Designing a nanobody against a TPR repeat protein from Armatimonas

The surface this nanobody covers is largely helical, with exposed tryptophans bordered by polar and charged side chains. It belongs to the target, a tetratricopeptide (TPR) repeat protein from Armatimonas, or possibly one domain of it. All structures and outcomes here are computed predictions, and none comes from an assay.

Target: MKTIRRIGVISLGIFLAIGSTATYQYVQEIQQSQVAWDWHWKAWKLQQKRHWVEAEQAWKMALRYEKPQRQGHIYLELAKIYQKQKQNQSAIDHYQKALSYDLGREQCADAHLQLGDLLNTQDSVATALPHWQEAARLTPVGMPLMAAGYMVHKEAEARLKTKNLPHRR

Starting nanobody: QVQLVESGGGLVQAGGSLRLSCAASGSISIFDYMGWYRQAPGKQRDFLAVINSGGRAHYADSVKGRFTISRDNAKNTAYLQMNSLKVEDTAVYYCAASNYYSFSPDYWGQGTQVTVSS

Folding the sequences together gives this model.
């Protein structure tokens, strides 16, 4: 009788604890997701207004609350900010980090274009070429793209044409 | 493979209301973000509103209080309720969506014309 009663009480306590822990984790995930969303919005607004320092700080707060697998777009936006601030090595590092994630096609193409340009300045044409090639591949002629995507294609092709054409004669 | 189709555009009198719909097809996945933009002739495409999969929305200052974005995840559809319409709201309205947790949309609709007459 007591053994059955103690087993029942222990089992109920375990169920209640497990249920309370799962509920707590679910609520925490929702709250963190909403905090990340609001920091994304704030950062994006500040960036559109060209408030680079404040936008950087807001993106870092978004990074703190965002799930790891969703952080690629934050690294991409930070890379753009560092590039605007002429912090070239930080921009390179953040473009490379962003490209380790699954980005949208046009965003991925722009990242490759910008990274190629930074690497051409900081390292060599050899390290830049694969990135310019990938930017062009991701924005093929005839694909429906935003105006920015067509500009990425045009710019990438210009780099490839200049670097691949003989200048002798 | 993914298509966004806008509907509900048309001619409306100033001070009137209009509701736009954007149905997503070719994908079963719920987009992380859906949004609305507009482009008047000779102008850049302007952001209007965005809504996440949980229903939390953000608005451009120019339309806050007049426009309401909503979504129905079961129908994979977003809506834009536009109230107190003005002649300057005349534009092509575009639905947009993203799967990559970005305010830079990956998918665009073809647009629907909204014309506000005085």
């Amino acid at each position: 009788m007591k053994t059955i009663r103690r087993i029942g009480v222990i089992s109920l306590g375990i169920f209640l604890a497990i249920g309370s822990t799962a509920t707590y984790q679910y609520v925490q995930e929702i709250q963190q997701s909403q905090v990340a969303w609001d920091w994304h919005w704030k950062a994006w607004k500040l960036q559109q207004k060209r408030h680079w320092v404040e936008a950087e700080q807001a993106w870092k707060m978004a990074l703190r609350y965002e799930k790891p697998q969703r952080q690629g777009h934050i690294y991409l936006e930070l890379a753009k900010i560092y590039q605007k601030q002429k912090q070239n090595q930080s921009a390179i590092d953040h473009y490379q980090k962003a490209l380790s994630y699954d980005l949208g096609r046009e965003q991925c193409a722009d990242a490759h274009l910008q990274l190629g340009d930074l690497l051409n300045t900081q390292d060599s044409v050899a390290t830049a070429l694969p990135h310019w090639q990938e930017a062009a591949r991701l924005t093929p002629v005839g694909m429906p793209l935003m105006a920015a995507g067509y500009m990425v294609h045009k710019e990438a092709e210009a780099r490839l044409k200049t670097k691949n054409l003989p200048h002798r004669r | 493979q993914v298509q966004l189709v806008e509907s509900g555009g048309g001619l409306v009198q100033a001070g009137g209301s209009l509701r736009l719909s954007c149905a997503a097809s070719g994908s079963i996945s719920i987009f992380d973000y859906m949004g609305w933009y507009r482009q008047a002739p000779g102008k850049q495409r302007d952001f209007l509103a965005v809504i996440n999969s949980g229903g939390r929305a953000h608005y451009a200052d120019s339309v806050k209080g007049r426009f309401t974005i909503s979504r129905d995840n079961a129908k994979n559809t977003a809506y834009l309720q536009m109230n107190s319409l003005k002649v300057e709201d005349t534009a092509v309205y575009y639905c947009a969506a993203s799967n990559y947790y970005s305010f830079s949309p990956d998918y665009w609709g073809q647009g629907t014309q909204v014309t506000v007459s005085s």

Numbering runs sequentially along each chain, not by an antibody scheme. Edits are always to the binder, and each mutant is built on and compared with the template, the best design so far.

At the start, binder Tyr33 in CDR1 and Val50, Asn52, Arg56 and His58 in CDR2 gather around target Trp37. Arg56 forms a salt bridge with target Asp38, and His58 hydrogen-bonds to both Trp37 and Asp38. In CDR3, Phe103 lies against target Trp37, His40, Trp41 and Trp44, while framework Phe47 also meets Trp41 and Trp44.

Mutant 1 combines p.Ile51Trp, p.Asn52Leu and p.His58Lys in CDR2 with p.Phe103Thr, and ranks far worse. No reliable binding pose emerges, so only the old contacts can guide us. Asn52, His58 and Phe103 all touch target Trp37 in the template, and disturbing them together may be too much.

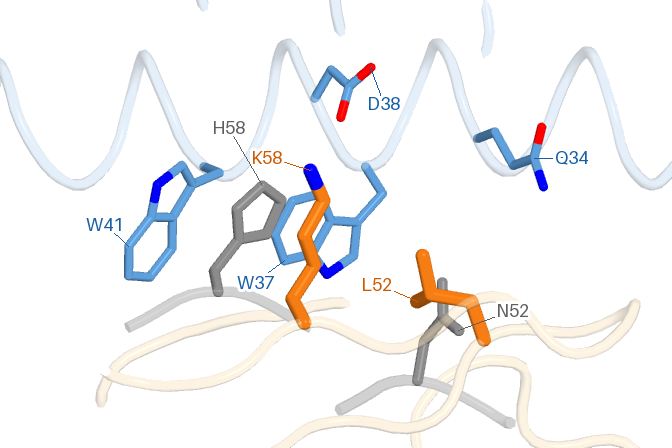
Edits p.His58Lys and p.Asn52Leu near target Trp37, Asp38 and Trp41, with old side chains gray, new ones orange and target residues blue. In every panel, a dashed line is a polar contact in that particular model; the text follows the consensus of the predictions, so the two can differ.

Mutant 2 carries p.Ile51Trp, p.Arg56Ile, p.Ser102Asn and p.Ser104Gly. It ranks far worse, with its placement uncertain. Isoleucine cannot keep the salt bridge to target Asp38, and Ser102 had hydrogen-bonded to target Gln107. Ile51 has no steady target contact, so a bulky tryptophan there might instead strain the binder itself.

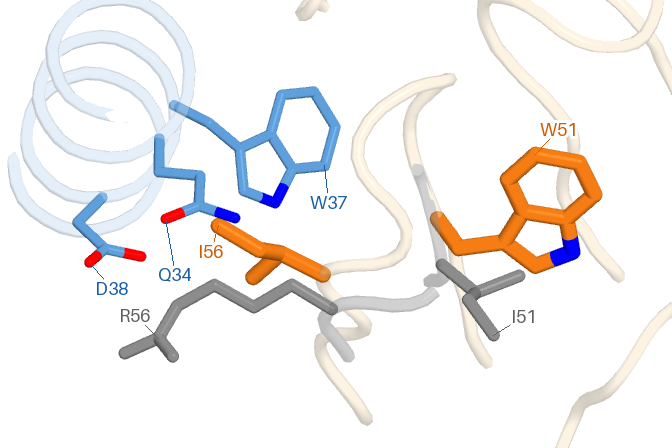
Edits p.Arg56Ile and p.Ile51Trp with target Gln34, Trp37 and Asp38.

With p.Arg56Gln and p.Phe103Glu, mutant 3 ranks far worse and has no dependable pose. Glutamine drops the charge facing target Asp38, and glutamate puts a carboxylate where a ring sat among tryptophans. Burying a charge is usually costly, though the two effects cannot be separated.

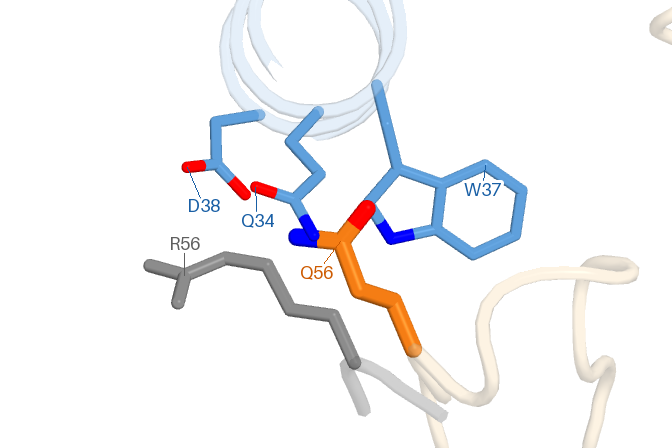
Edit p.Arg56Gln with target Gln34, Trp37 and Asp38.

Mutant 4, with p.Tyr33Leu, p.Tyr100Phe, p.Phe103Ala and p.Ser104Trp, ranks far worse and cannot be placed with confidence. Alanine is too small to fill the space Phe103 occupies, and the ring of Tyr33 is also gone from target Trp37. Lost packing is a plausible cause.

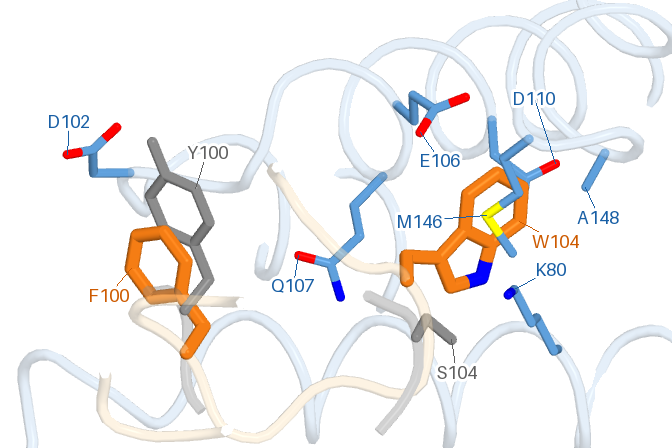
Edits p.Ser104Trp and p.Tyr100Phe near target Lys80, Asp102 and Gln107.

The edits p.Arg56Ser, p.His58Asp, p.Tyr101Arg and p.Ser102Gly leave mutant 5 ranking far worse. Without a trustworthy pose, we can only suspect repulsion. Aspartate replaces a hydrogen-bond partner of target Asp38, and arginine replaces a tyrosine that rested on target Arg70.

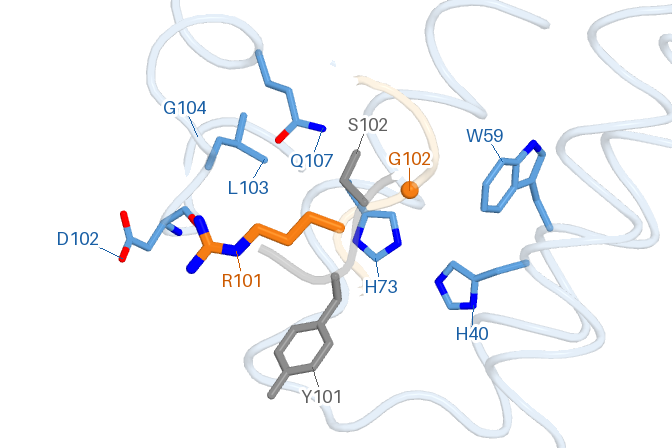
Edits p.Tyr101Arg and p.Ser102Gly near target His40, His73 and Gln107.

Mutant 6 pairs p.Arg56Lys with p.Asp106Ala and ranks about the same. Lysine keeps both the packing on target Trp37 and the salt bridge to Asp38, as its long chain and positive tip allow. Binder Asp106, in CDR3, only grazed the target, so little is lost there. The template stays.

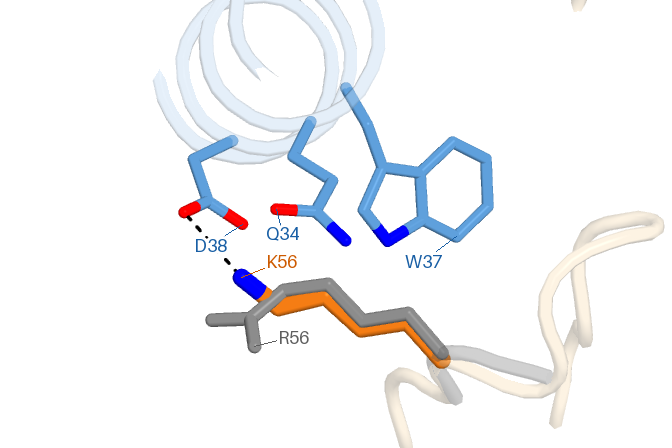
Edit p.Arg56Lys with target Gln34, Trp37 and Asp38.

Mutant 7 brings p.Arg56Asp, p.Phe103His, p.Ser104Arg and p.Asp106Glu, and ranks worse. Its pose is unresolved. A negative charge beside target Asp38 and a more polar ring among the tryptophans are both suspects, and either could mask a helpful edit.

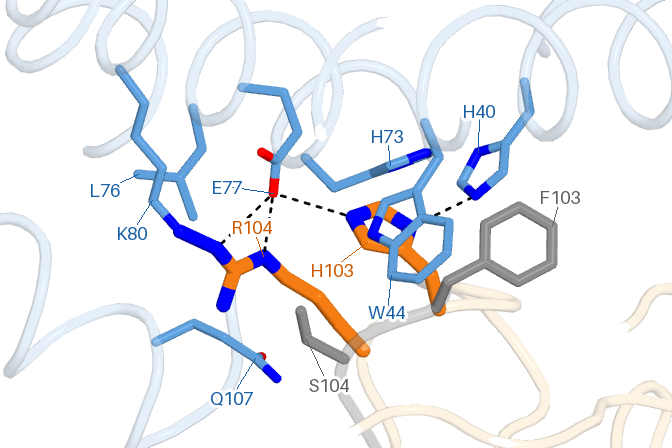
Edits p.Phe103His and p.Ser104Arg near target His40, Trp44, Glu77 and Lys80.

For mutant 8, p.Tyr100Lys and p.Tyr101Phe leave the ranking essentially unchanged. Lys100 trades packing on target His73 and the Asp102 to Gly104 stretch for a salt bridge to Asp102. Phe101 leaves target Arg70 for Trp37, His40, Trp59 and His73. Gains and losses may cancel, and neither edit is kept.

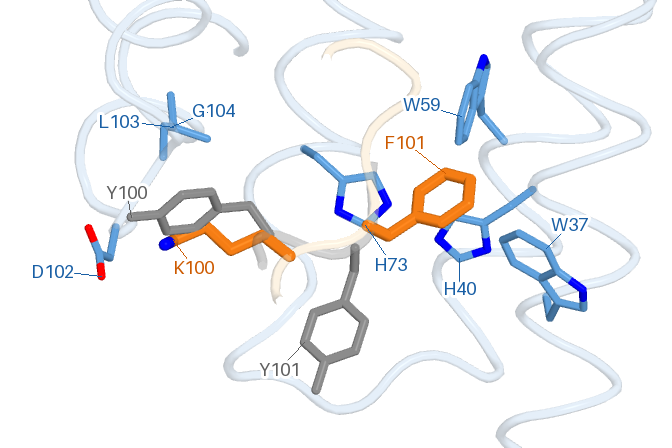
Edits p.Tyr101Phe and p.Tyr100Lys near target Trp37, His40, His73 and Asp102.

Mutant 9 has p.Tyr33Leu, p.Arg56Tyr, p.Tyr59His and p.Phe103Tyr, and ranks worse. Leu33 still meets target Trp37, and position 59 in CDR2 stays marginal. Tyr56 packs on target Gln34 and Trp37, but the salt bridge to Asp38 disappears, as does the hydrogen bond from binder His58 to Asp38. Tyr103 also loses Trp37. These losses probably outweigh the new packing.

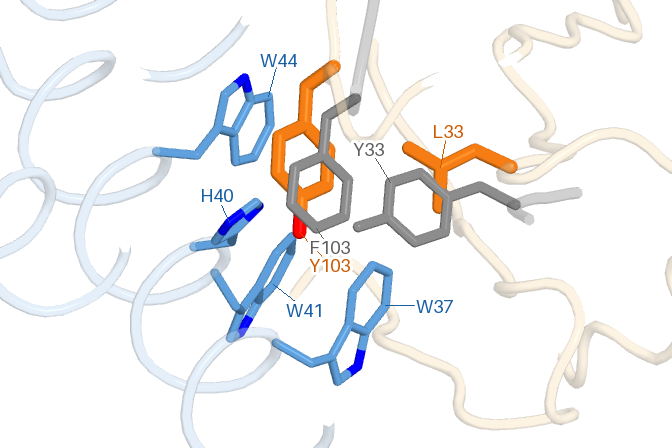
Edits p.Phe103Tyr and p.Tyr33Leu with target Trp37, His40, Trp41 and Trp44.

Carrying p.His58Val and p.Tyr101Asp, mutant 10 ranks worse. Valine still packs on target Trp37 and Trp41, but its side chain cannot hydrogen-bond. Asp101 touches target His73 instead of Arg70 and offers less surface than a ring. New contacts from binder Val50 and Ser102 to Trp41 apparently do not compensate.

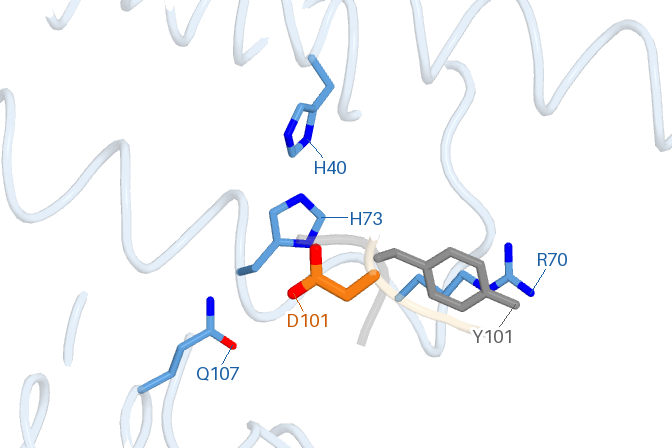
Edit p.Tyr101Asp with target His40, Arg70, His73 and Gln107.

Mutant 11 joins p.Ser102Gly to p.Ser104Arg and ranks better. Ser104 only brushed target Glu77 and Gln107, whereas arginine forms a salt bridge with Glu77 and lays its chain on Lys80 and Gln107, despite the like charge of Lys80. Gly102 gives up the hydrogen bond to Gln107 but may let CDR3 settle differently, as binder Tyr100 gains a hydrogen bond to target Asp102. Both edits appeared separately in poorer mutants, so companions matter. This becomes the template.

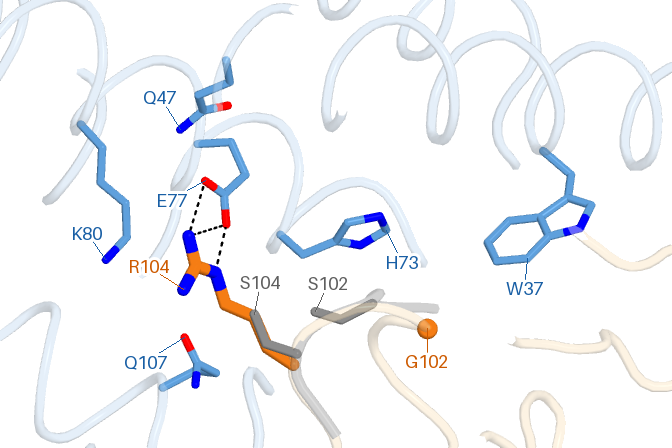
Edits p.Ser104Arg and p.Ser102Gly near target Trp37, Glu77, Lys80 and Gln107.

Mutant 12 makes p.Tyr33His, p.Val50Glu, p.Asn52Tyr and p.Arg104Val, and ranks far worse, with no convincing pose. Valine cannot pair with target Glu77, and the other edits all alter residues touching Trp37, with glutamate bringing charge to a hydrophobic contact.

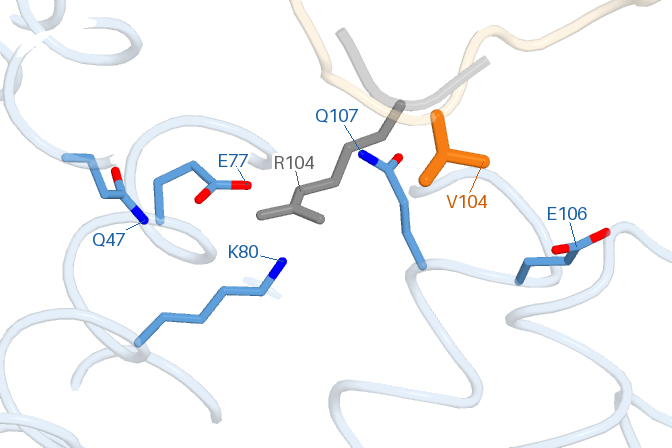
Edit p.Arg104Val near target Glu77, Lys80 and Gln107.

With p.Tyr33Gln and p.Arg56Ser, mutant 13 ranks better. Gln33 stays on target Trp37 but loses the contacts tyrosine made with Arg70 in the template. Ser56 exchanges the Asp38 salt bridge for hydrogen bonds to target Gln34 and Trp37. Binder Asn52 also bonds to Gln34, and His58 to Trp37. The salt bridge is thus dispensable here, perhaps because short polar groups fit closely against this helix. Both edits enter the template.

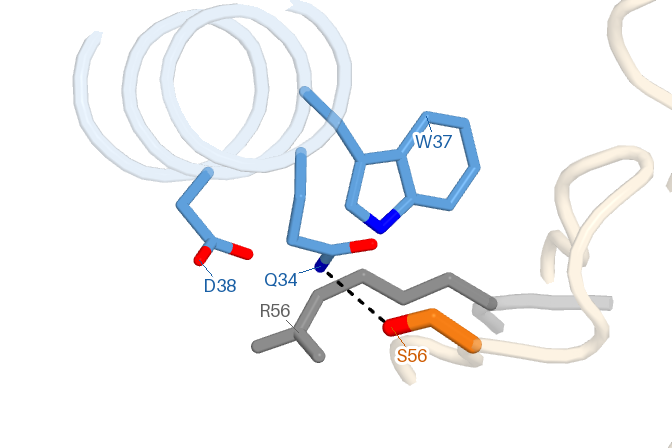
Edit p.Arg56Ser with target Gln34, Trp37 and Asp38.

Mutant 14, with p.Asn99Phe and p.Tyr100Lys in CDR3, ranks far worse. Asn99 lightly touched target Arg70, and phenylalanine finds no steady partner. Lys100 pairs with target Asp102 but gives up the packing on Arg70 and His73 and a hydrogen bond to Gln107. The pose shifts, and binder Phe47 and Tyr101 lose target Trp44 and Ala36, respectively. The same lysine was tolerated in mutant 8, so Phe99 or the changed template may be responsible.

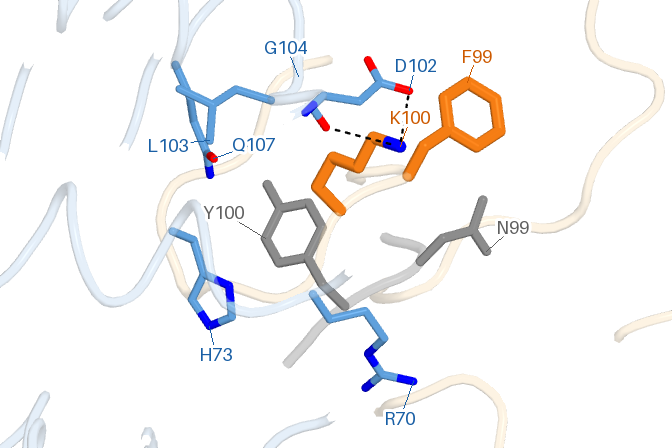
Edits p.Tyr100Lys and p.Asn99Phe near target Arg70, His73, Asp102 and Gln107.

Mutant 15 combines p.Asp32Glu, p.Gly54Phe, p.His58Asn and p.Tyr100Asn, and ranks better. In CDR1, the longer Glu32 keeps the salt bridge to target Arg70 and adds packing. In CDR2, Phe54 covers target Ile30, Ser33 and Gln34, where glycine had no steady contact. Asn58 retains only packing on Trp41, losing the hydrogen bonds of histidine, while Asn100 holds Arg70 and His73 but not Gln107. Added packing may outweigh the lost bonds, though no edit is isolated. All four pass into the template.

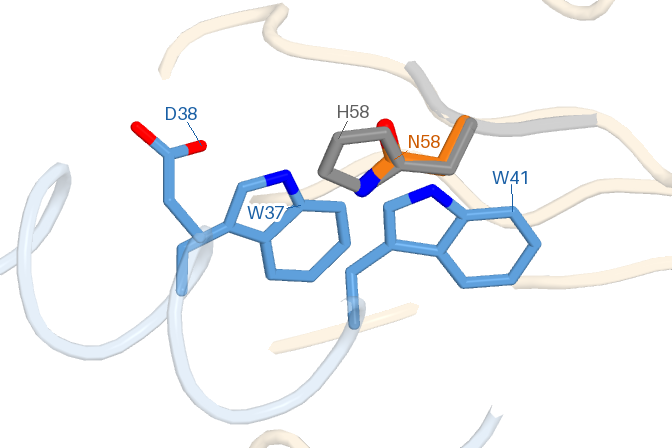
Edit p.His58Asn with target Trp37, Asp38 and Trp41.

The pair p.Phe103Leu and p.Arg104His makes mutant 16 rank worse. Leucine keeps target Trp44 but loses His40 and Trp41. Histidine keeps only Gln107, giving up the Glu77 salt bridge and the packing on Trp44 and Lys80. Both replacements seem to lack the necessary reach.

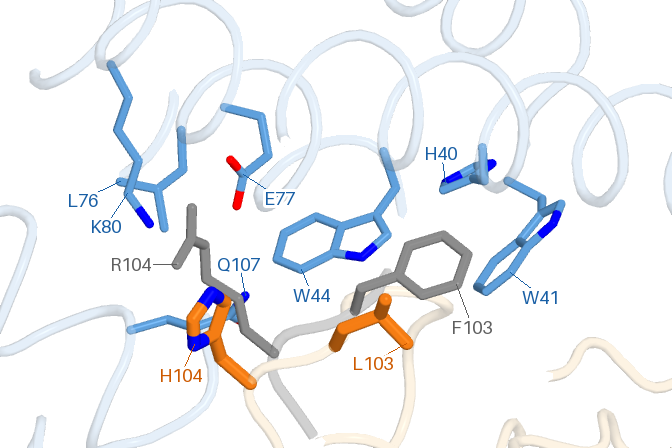
Edits p.Arg104His and p.Phe103Leu near target His40, Trp41, Trp44, Glu77 and Lys80.

Mutant 17 restores two starting residues through p.Gln33Tyr and p.Asn100Tyr, and ranks far worse. Unlike glutamine, Tyr33 now has no steady contact with target Trp37. Tyr100 keeps His73 but swaps Arg70 for Leu103, and binder Glu32 loses its packing on Arg70. Rings that suited the starting interface may no longer fit the remodelled one.

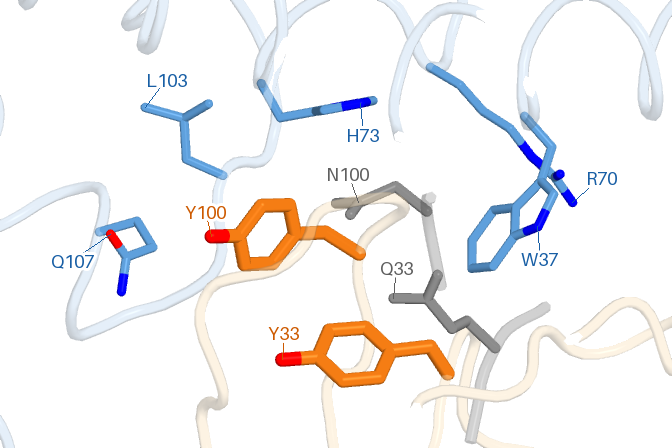
Edits p.Asn100Tyr and p.Gln33Tyr near target Trp37, Arg70, His73 and Leu103.

The best design overall is mutant 15, which ranks far better than the start and has a confidently predicted interface. It carries p.Asp32Glu, p.Tyr33Gln, p.Gly54Phe, p.Arg56Ser, p.His58Asn, p.Tyr100Asn, p.Ser102Gly and p.Ser104Arg.

Final nanobody: QVQLVESGGGLVQAGGSLRLSCAASGSISIFEQMGWYRQAPGKQRDFLAVINSFGSANYADSVKGRFTISRDNAKNTAYLQMNSLKVEDTAVYYCAASNNYGFRPDYWGQGTQVTVSS

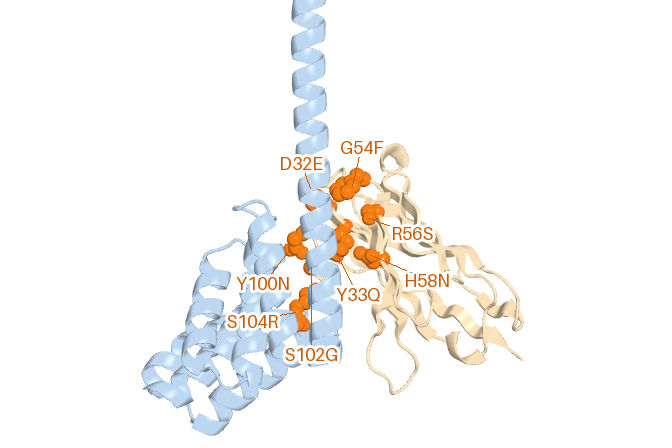
The final complex, with the target pale blue, the binder pale orange and side chains that differ from the start as orange spheres.

The predictions favor a binder that covers the target's exposed tryptophans. Binder Phe103 lies on His40, Trp41 and Trp44, and every mutant replacing it ranks worse, although always with other edits present. Binder Gln33, Val50, Asn52 and Tyr101 surround target Trp37, while Phe47 and Asn58 meet Trp41. Around this core, the favored design has a small hydrogen-bonding residue at 56 for target Gln34 and Trp37, an aromatic at 54 near Ile30, a glutamate at 32 for Arg70, and a long positive side chain at 104 for Glu77. Glycine at 102 accompanies that arginine.

The predictions argue against acidic residues facing the tryptophans or target Asp38, against shrinking binder positions 103 or 104, and against returning tyrosines to both 33 and 100 once their neighbors have changed. Because the edits come in groups, these preferences are best supported in the combinations shown.